The target is a carbonic anhydrase from the Parcubacteria group, or possibly one domain of it: MKKHTCKNFIIHCIDFRFQKAHEELISKLGINYGDFDRVAVAGGAGNFEQLRTHAEISNRLHDTDTVILTIHEDCGAGAKKEDFTKAKEIANEFFSQVKLVHINLDGSIEEL

The starting binder is a nanobody: QVQLQESGGGSVQPGGSLTLSCAASGYDSDIKSMGWFRQAPGKENEGVAAIRLKDDSTTYADSVKGRFTISRDNAKDTVYLRMNSLKPEDTAIYYCASLSARAISPRYVDYWGQGTQVTVSS

Folding the sequences together gives this model.
Amino acid sequence: MKKHTCKNFIIHCIDFRFQKAHEELISKLGINYGDFDRVAVAGGAGNFEQLRTHAEISNRLHDTDTVILTIHEDCGAGAKKEDFTKAKEIANEFFSQVKLVHINLDGSIEEL
Amino acid sequence: QVQLQESGGGSVQPGGSLTLSCAASGYDSDIKSMGWFRQAPGKENEGVAAIRLKDDSTTYADSVKGRFTISRDNAKDTVYLRMNSLKPEDTAIYYCASLSARAISPRYVDYWGQGTQVTVSS
């Protein structure tokens, strides 16, 4: 039995333009600090290798079962909305609940 | 360290039933699911069924849906595979496995049992 757990795993891009939107997303979803793992990688959820690696770790060590997959508009690493299809396939290997979130340049948040 | 021991294999005629058991000893908090894989001679290992320890939700290979049922007994740390309507193509060595994921994939197996033979022939 693990001694420390949290419910949510969140993956988003390193892009500095979206820091406020990421904090607004957490609030919008009702997720409290202390109740999520967070990974920032180039491309966010469109970085399939890093998604798989960290989803495995987060689920294994912290028993997380909800993932928030984010991709933002104008991603310099090339992540696009189309990547959510494969990102969701990967996420379903570990999590029973998957949320897909696209963040626009104006900071608006779209849950798909 | 976890050890897995299967039992309940054997020979049965087509249309028959068998129930496999897997007793787990030891503990690993990283285990997320328990499941069954099988390997027929000359074929790759394939996932059959898994049960998630957190909520007992189940996953089945398409080839066994409606015929096989995976279940568990928390009090005895035992996982069961009830196999009904058995066909000759179900003939294989069946392995109990612990998984670090939801998916029934050898990629995520941490511990394997020794295997138990199931033979379905007329």

The site spans helical target residues R52, E56, N59, R60, L61, N92, E93 and F94, and loop residues K3, D63, D65, F95 and S96. The binder's CDR1 lies near target R60, its CDR2 near D63 and D65, and its CDR3 along N92 to S96. Numbering is sequential along each chain, with no antibody scheme applied. None of these binders has been made or assayed, so every structure and binding effect is a prediction.

What happens when CDR3 takes R102L and Y108M? The design ranks lower than the start. Binder R102 hydrogen-bonded to the backbone of target N92 and F95, and binder Y108 to target R52 and E93. Neither replacement can reproduce these side-chain bonds, a plausible cost, but the variant cannot be placed reliably.

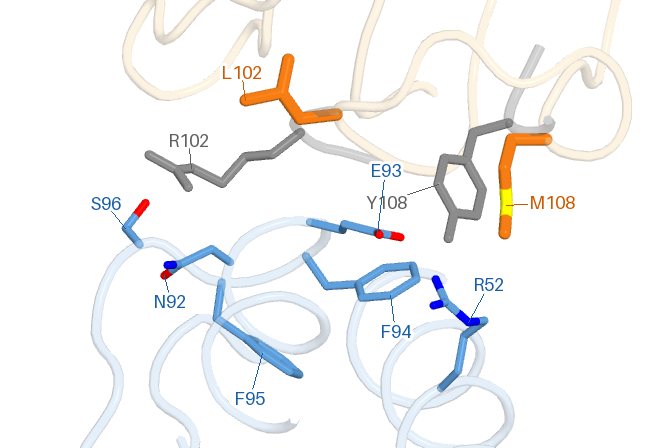
R102L and Y108M near target R52 and N92 to S96, with old side chains gray, new ones orange and target residues blue. These views use one predicted model apiece and draw its polar contacts as dashes; a bond that most other predictions lack is treated as absent in the text.

How does K54S in CDR2 fare alongside A103V in CDR3? It ranks far lower. Binder K54 hydrogen-bonded to the backbone of target D63, while A103 rested against target E93, bonded backbone to backbone. Serine may be too short and valine too bulky, though the new binding position is uncertain.

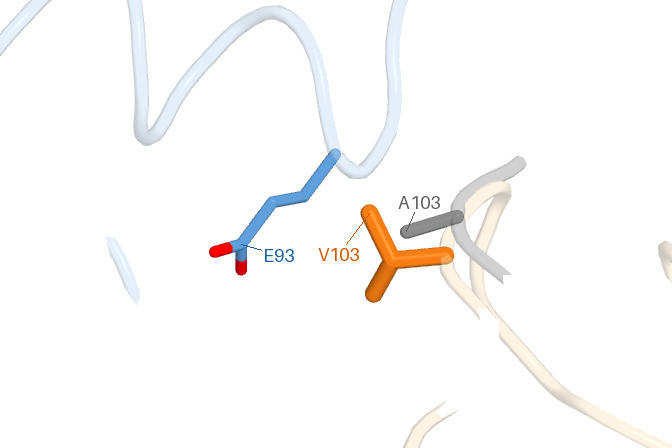
A103V beside target E93.

What comes of S29D in CDR1 with A101L in CDR3? Predicted binding is much weaker. Binder S29 had no stable contact, whereas A101 sat against target F94. Leucine might crowd that spot, but no dependable complex emerges and the two effects cannot be separated.

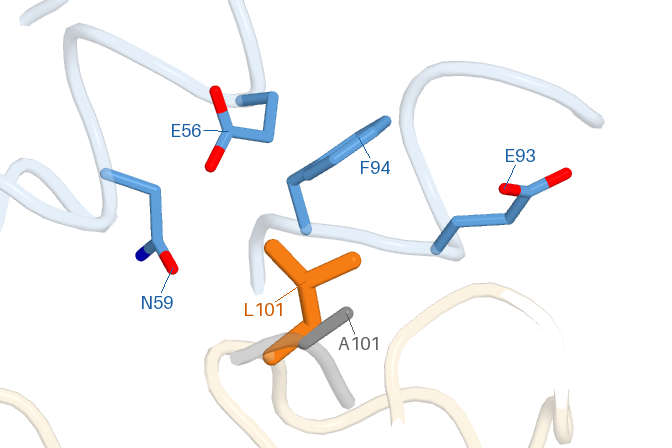
A101L among target E56, N59, E93 and F94.

What about two arginines, K54R and A101R? This design ranks far below the start, with no trustworthy placement. Binder position 54 keeps its charge near target D63 but changes shape, and position 101 gains a long, charged side chain where a methyl group met target F94. Either could be responsible.

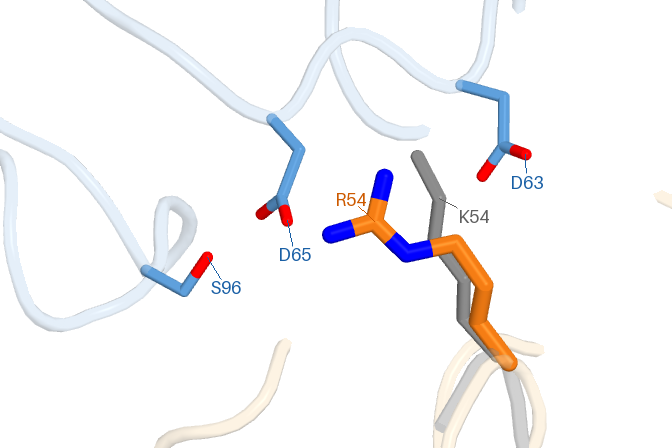
K54R laid onto the earlier pose, near target D63, D65 and S96.

How do two glutamates, K54E and Y108E, compare? The pair is predicted to bind much more weakly. In the old arrangement, they would put negative charge beside target D63 and E93 and remove the ring lying on target F94. Repulsion is a reasonable guess, although the new arrangement is unresolved.

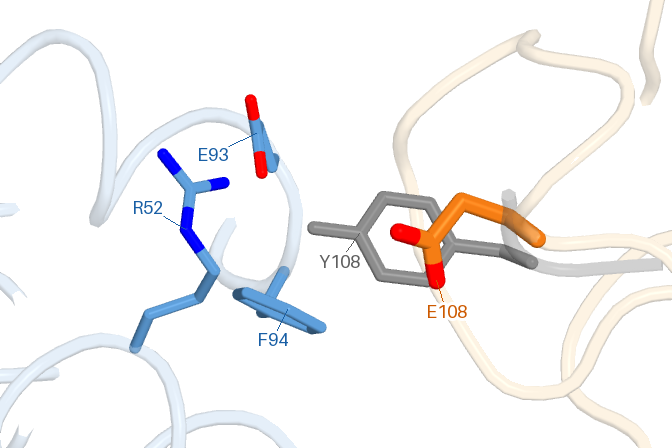
Y108E laid onto the earlier pose, near target R52, E93 and F94.

What does K54G do alone? It ranks far lower and leaves the binder without a convincing position. Glycine removes the side chain that reached the backbone of target D63 and may loosen CDR2. Losing this lysine is enough for a large drop, so it may also account for the earlier pairs involving it.

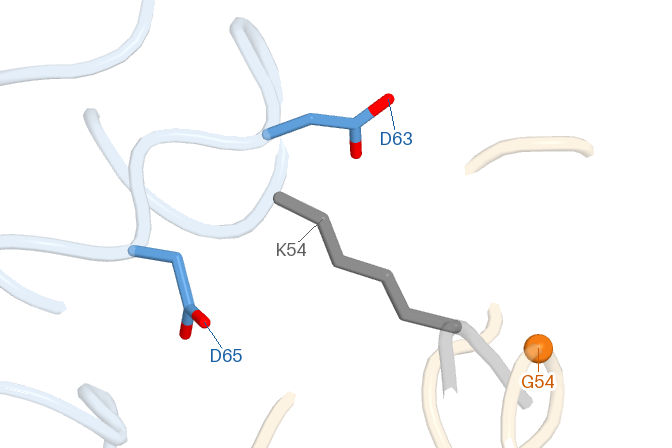
K54G near target D63 and D65.

What is the effect of D110S in CDR3? The design ranks higher and becomes the running best. Neither residue makes a lasting target contact. Elsewhere, binder K32 loses its hydrogen bond to target N59, and binder Y108 loses its bond to target R52 and its packing against E93. The contacts do not explain the gain.

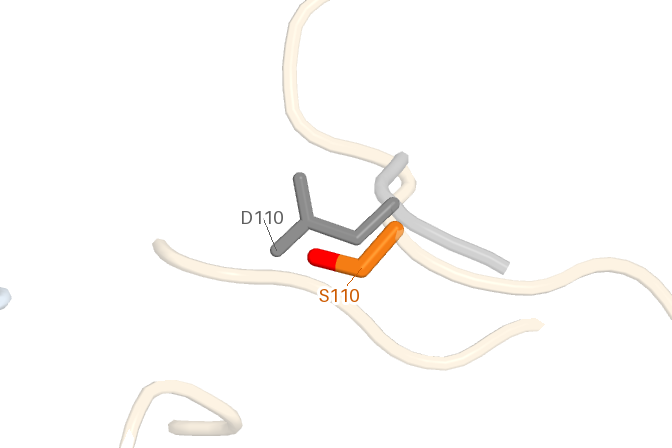
D110S, with no target residue close enough to draw.

Where does adding R52N in CDR2 and S100A in CDR3 lead? Predicted binding tightens, and both substitutions are carried forward. Binder R52 gives up its salt bridge with target D65, and binder R102 now pairs with that aspartate. Like the serine, binder A100 only grazes target E56, N59 and R60, and it also brushes F94.

The bonds from binder K32 to target N59 and binder Y108 to target R52 return, while those from binder K54 to target D63 and binder R102 to target N92 disappear. The rearrangement may help, but neither substitution can be credited alone.

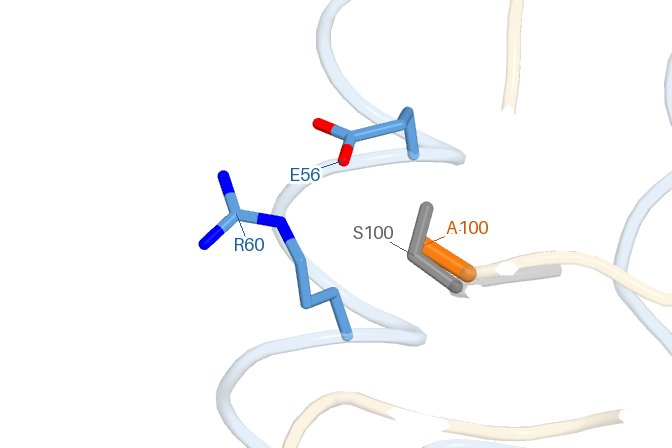
S100A near target E56 and R60.

How do A100Y and Y108F perform together in CDR3? They rank far below the running best. Binder Y100 presses against target E56 and R60, and binder R107 trades packing against target R52 for a salt bridge with E93. Binder F108 still lies on target E93 and F94 but lacks the hydroxyl that bonded to R52 and E93. That loss, or an oversized ring at 100, may outweigh the new contacts.

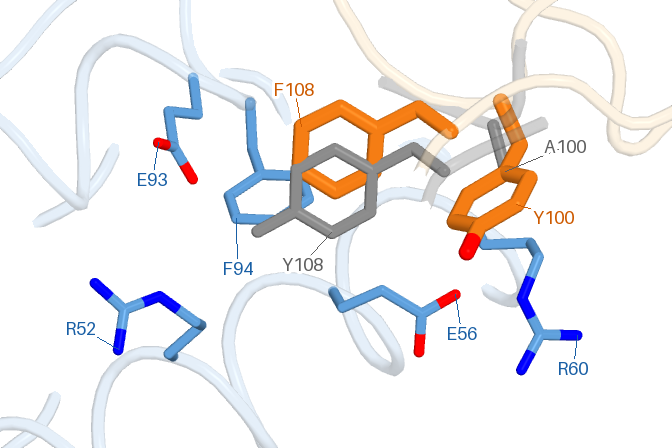
Y108F and A100Y with target R52, E56, R60, E93 and F94.

What follows from S29D with A100K? The design is predicted to bind more weakly. Binder S29 now lies against target K3 and hydrogen-bonds to it through the backbone, and aspartate preserves both contacts. Binder K100 reaches target R60 but sets one positive charge beside another, the likelier cost. Binder R102 gains packing against target E93 without rescuing the design.

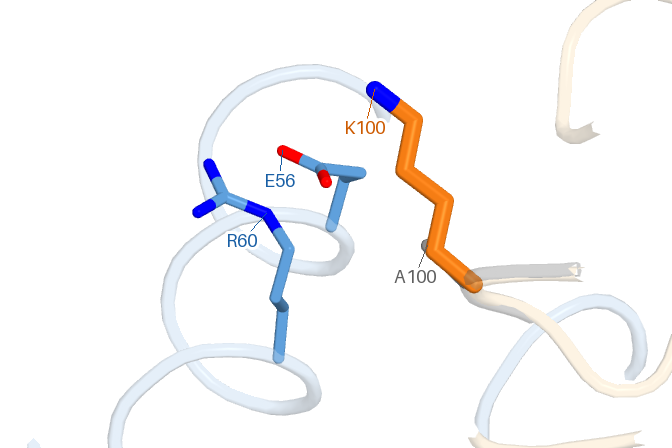
A100K near target E56 and R60.

What does D30S in CDR1 change? It lowers the ranking. Serine still touches target R60 but cannot form the aspartate's salt bridge, and binder K32 loses its bond to the R60 backbone. A new salt bridge between binder K54 and target D63 apparently does not compensate, suggesting that R60 benefits from an acidic partner.

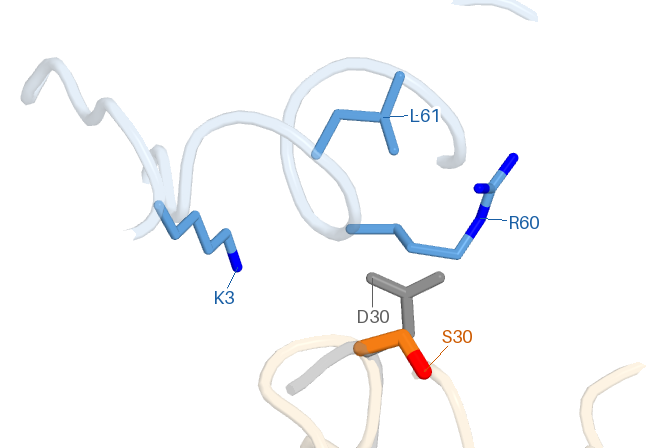
D30S among target K3, R60 and L61.

How does the binder respond to S29A in CDR1 and D55A in CDR2? Predicted binding falls sharply. Binder S29 met target K3, while D55 only skimmed target S96. These polar side chains might help shape their loops, but with no reliable model of the complex, the cause stays open.

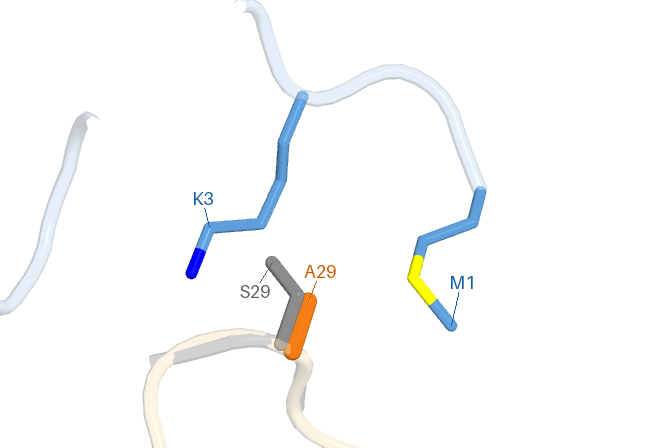
S29A near target M1 and K3.

What about P106L in CDR3? The ranking is essentially unchanged, and the running best keeps its proline. Neither side chain engages the target steadily, which fits the neutral result.

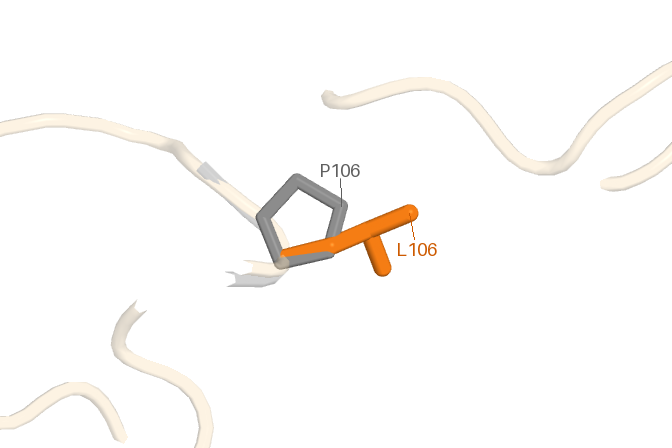
P106L, with no target residue within drawing range.

What results from K32R in CDR1 with D55L in CDR2? The design ranks far lower and cannot be positioned with confidence. Binder K32 bonded to the backbone of target N59 and R60 and formed a salt bridge with D63, an arrangement that arginine's broader tip may not fit. Losing binder D55, near target S96, could equally be responsible.

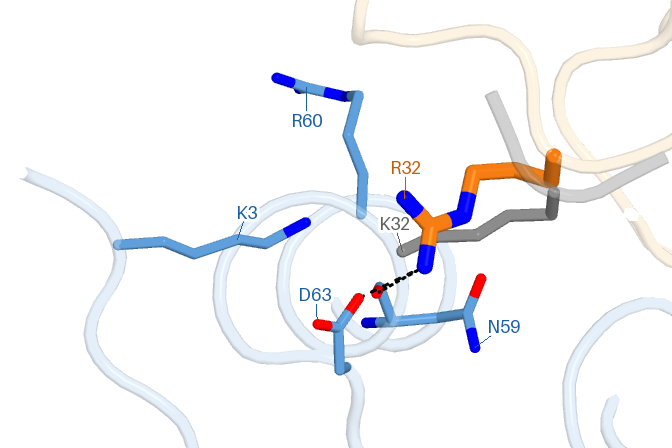
K32R among target K3, N59, R60 and D63.

How does A100I fare when paired with P106L? This design is predicted to bind more tightly and becomes the running best. Binder I100 nestles against target E56 and R60, which alanine only brushed, while L106 makes no stable contact. Because P106L alone was neutral, isoleucine probably supplies the gain. It may fill the space without lysine's charge or tyrosine's bulk.

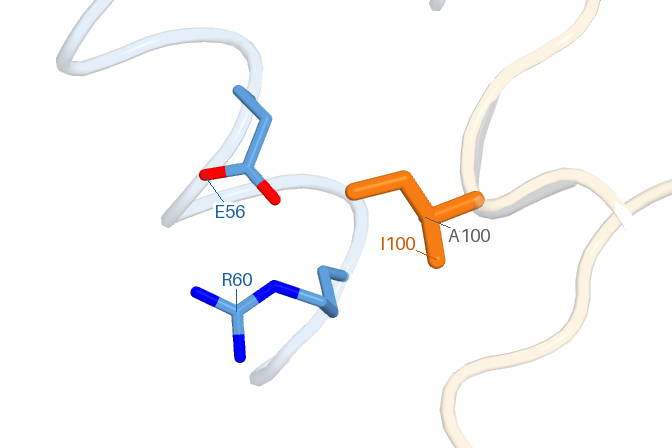
A100I beside target E56 and R60.

What happens with K54Y in CDR2 and R102W in CDR3? The design ranks far lower, and its placement is doubtful. Binder K54 was only marginally touching target D63 and D65, but R102 formed a salt bridge with D65 and lay along F94 to S96. Both substitutions remove positive charge near these aspartates, a possible reason for the drop.

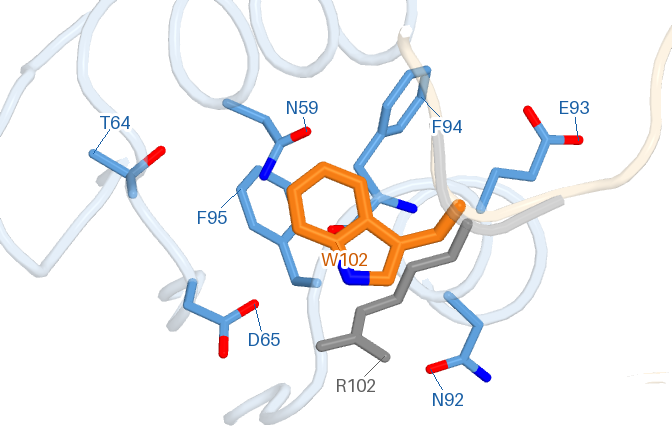
R102W laid onto the earlier pose, near target N59, T64, D65 and N92 to F95.

The best design overall carries R52N, S100I, P106L and D110S. It ranks far higher than the start, and its predicted interface is moderately confident: QVQLQESGGGSVQPGGSLTLSCAASGYDSDIKSMGWFRQAPGKENEGVAAINLKDDSTTYADSVKGRFTISRDNAKDTVYLRMNSLKPEDTAIYYCASLIARAISLRYVSYWGQGTQVTVSS

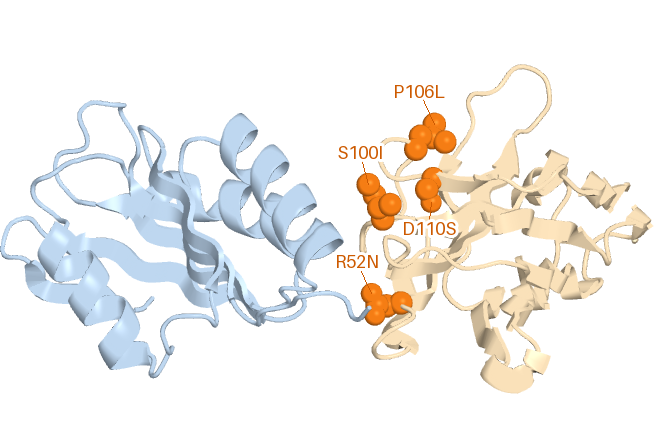
The whole final complex, with the target pale blue, the binder pale orange and side chains that differ from the start as orange spheres.

Around target R60, the predictions favor an acidic residue at binder position 30 and a medium-sized hydrophobic one at 100, which also meets target E56. They favor positive charge near target D63 and D65, supplied by binder K32 and R102. Binder K54 also appears worth keeping, although its contacts are slight in the best design.

Along target E93 and F94, the favored designs keep small alanines at binder positions 101 and 103, backbone hydrogen bonds from 102 and 103, and a tyrosine at 108 that offers both a ring and a hydroxyl. Binder S29 covers target K3, while position 106 accepts proline or leucine, and serine is preferred to aspartate at 110 for unclear reasons.

The predictions argue most directly against removing the charges of binder D30 and K54. Lysine or tyrosine at 100, larger residues at 101 or 103, and replacements for K32, D55, R102 or Y108 also look unfavorable, although each was tried only alongside another substitution.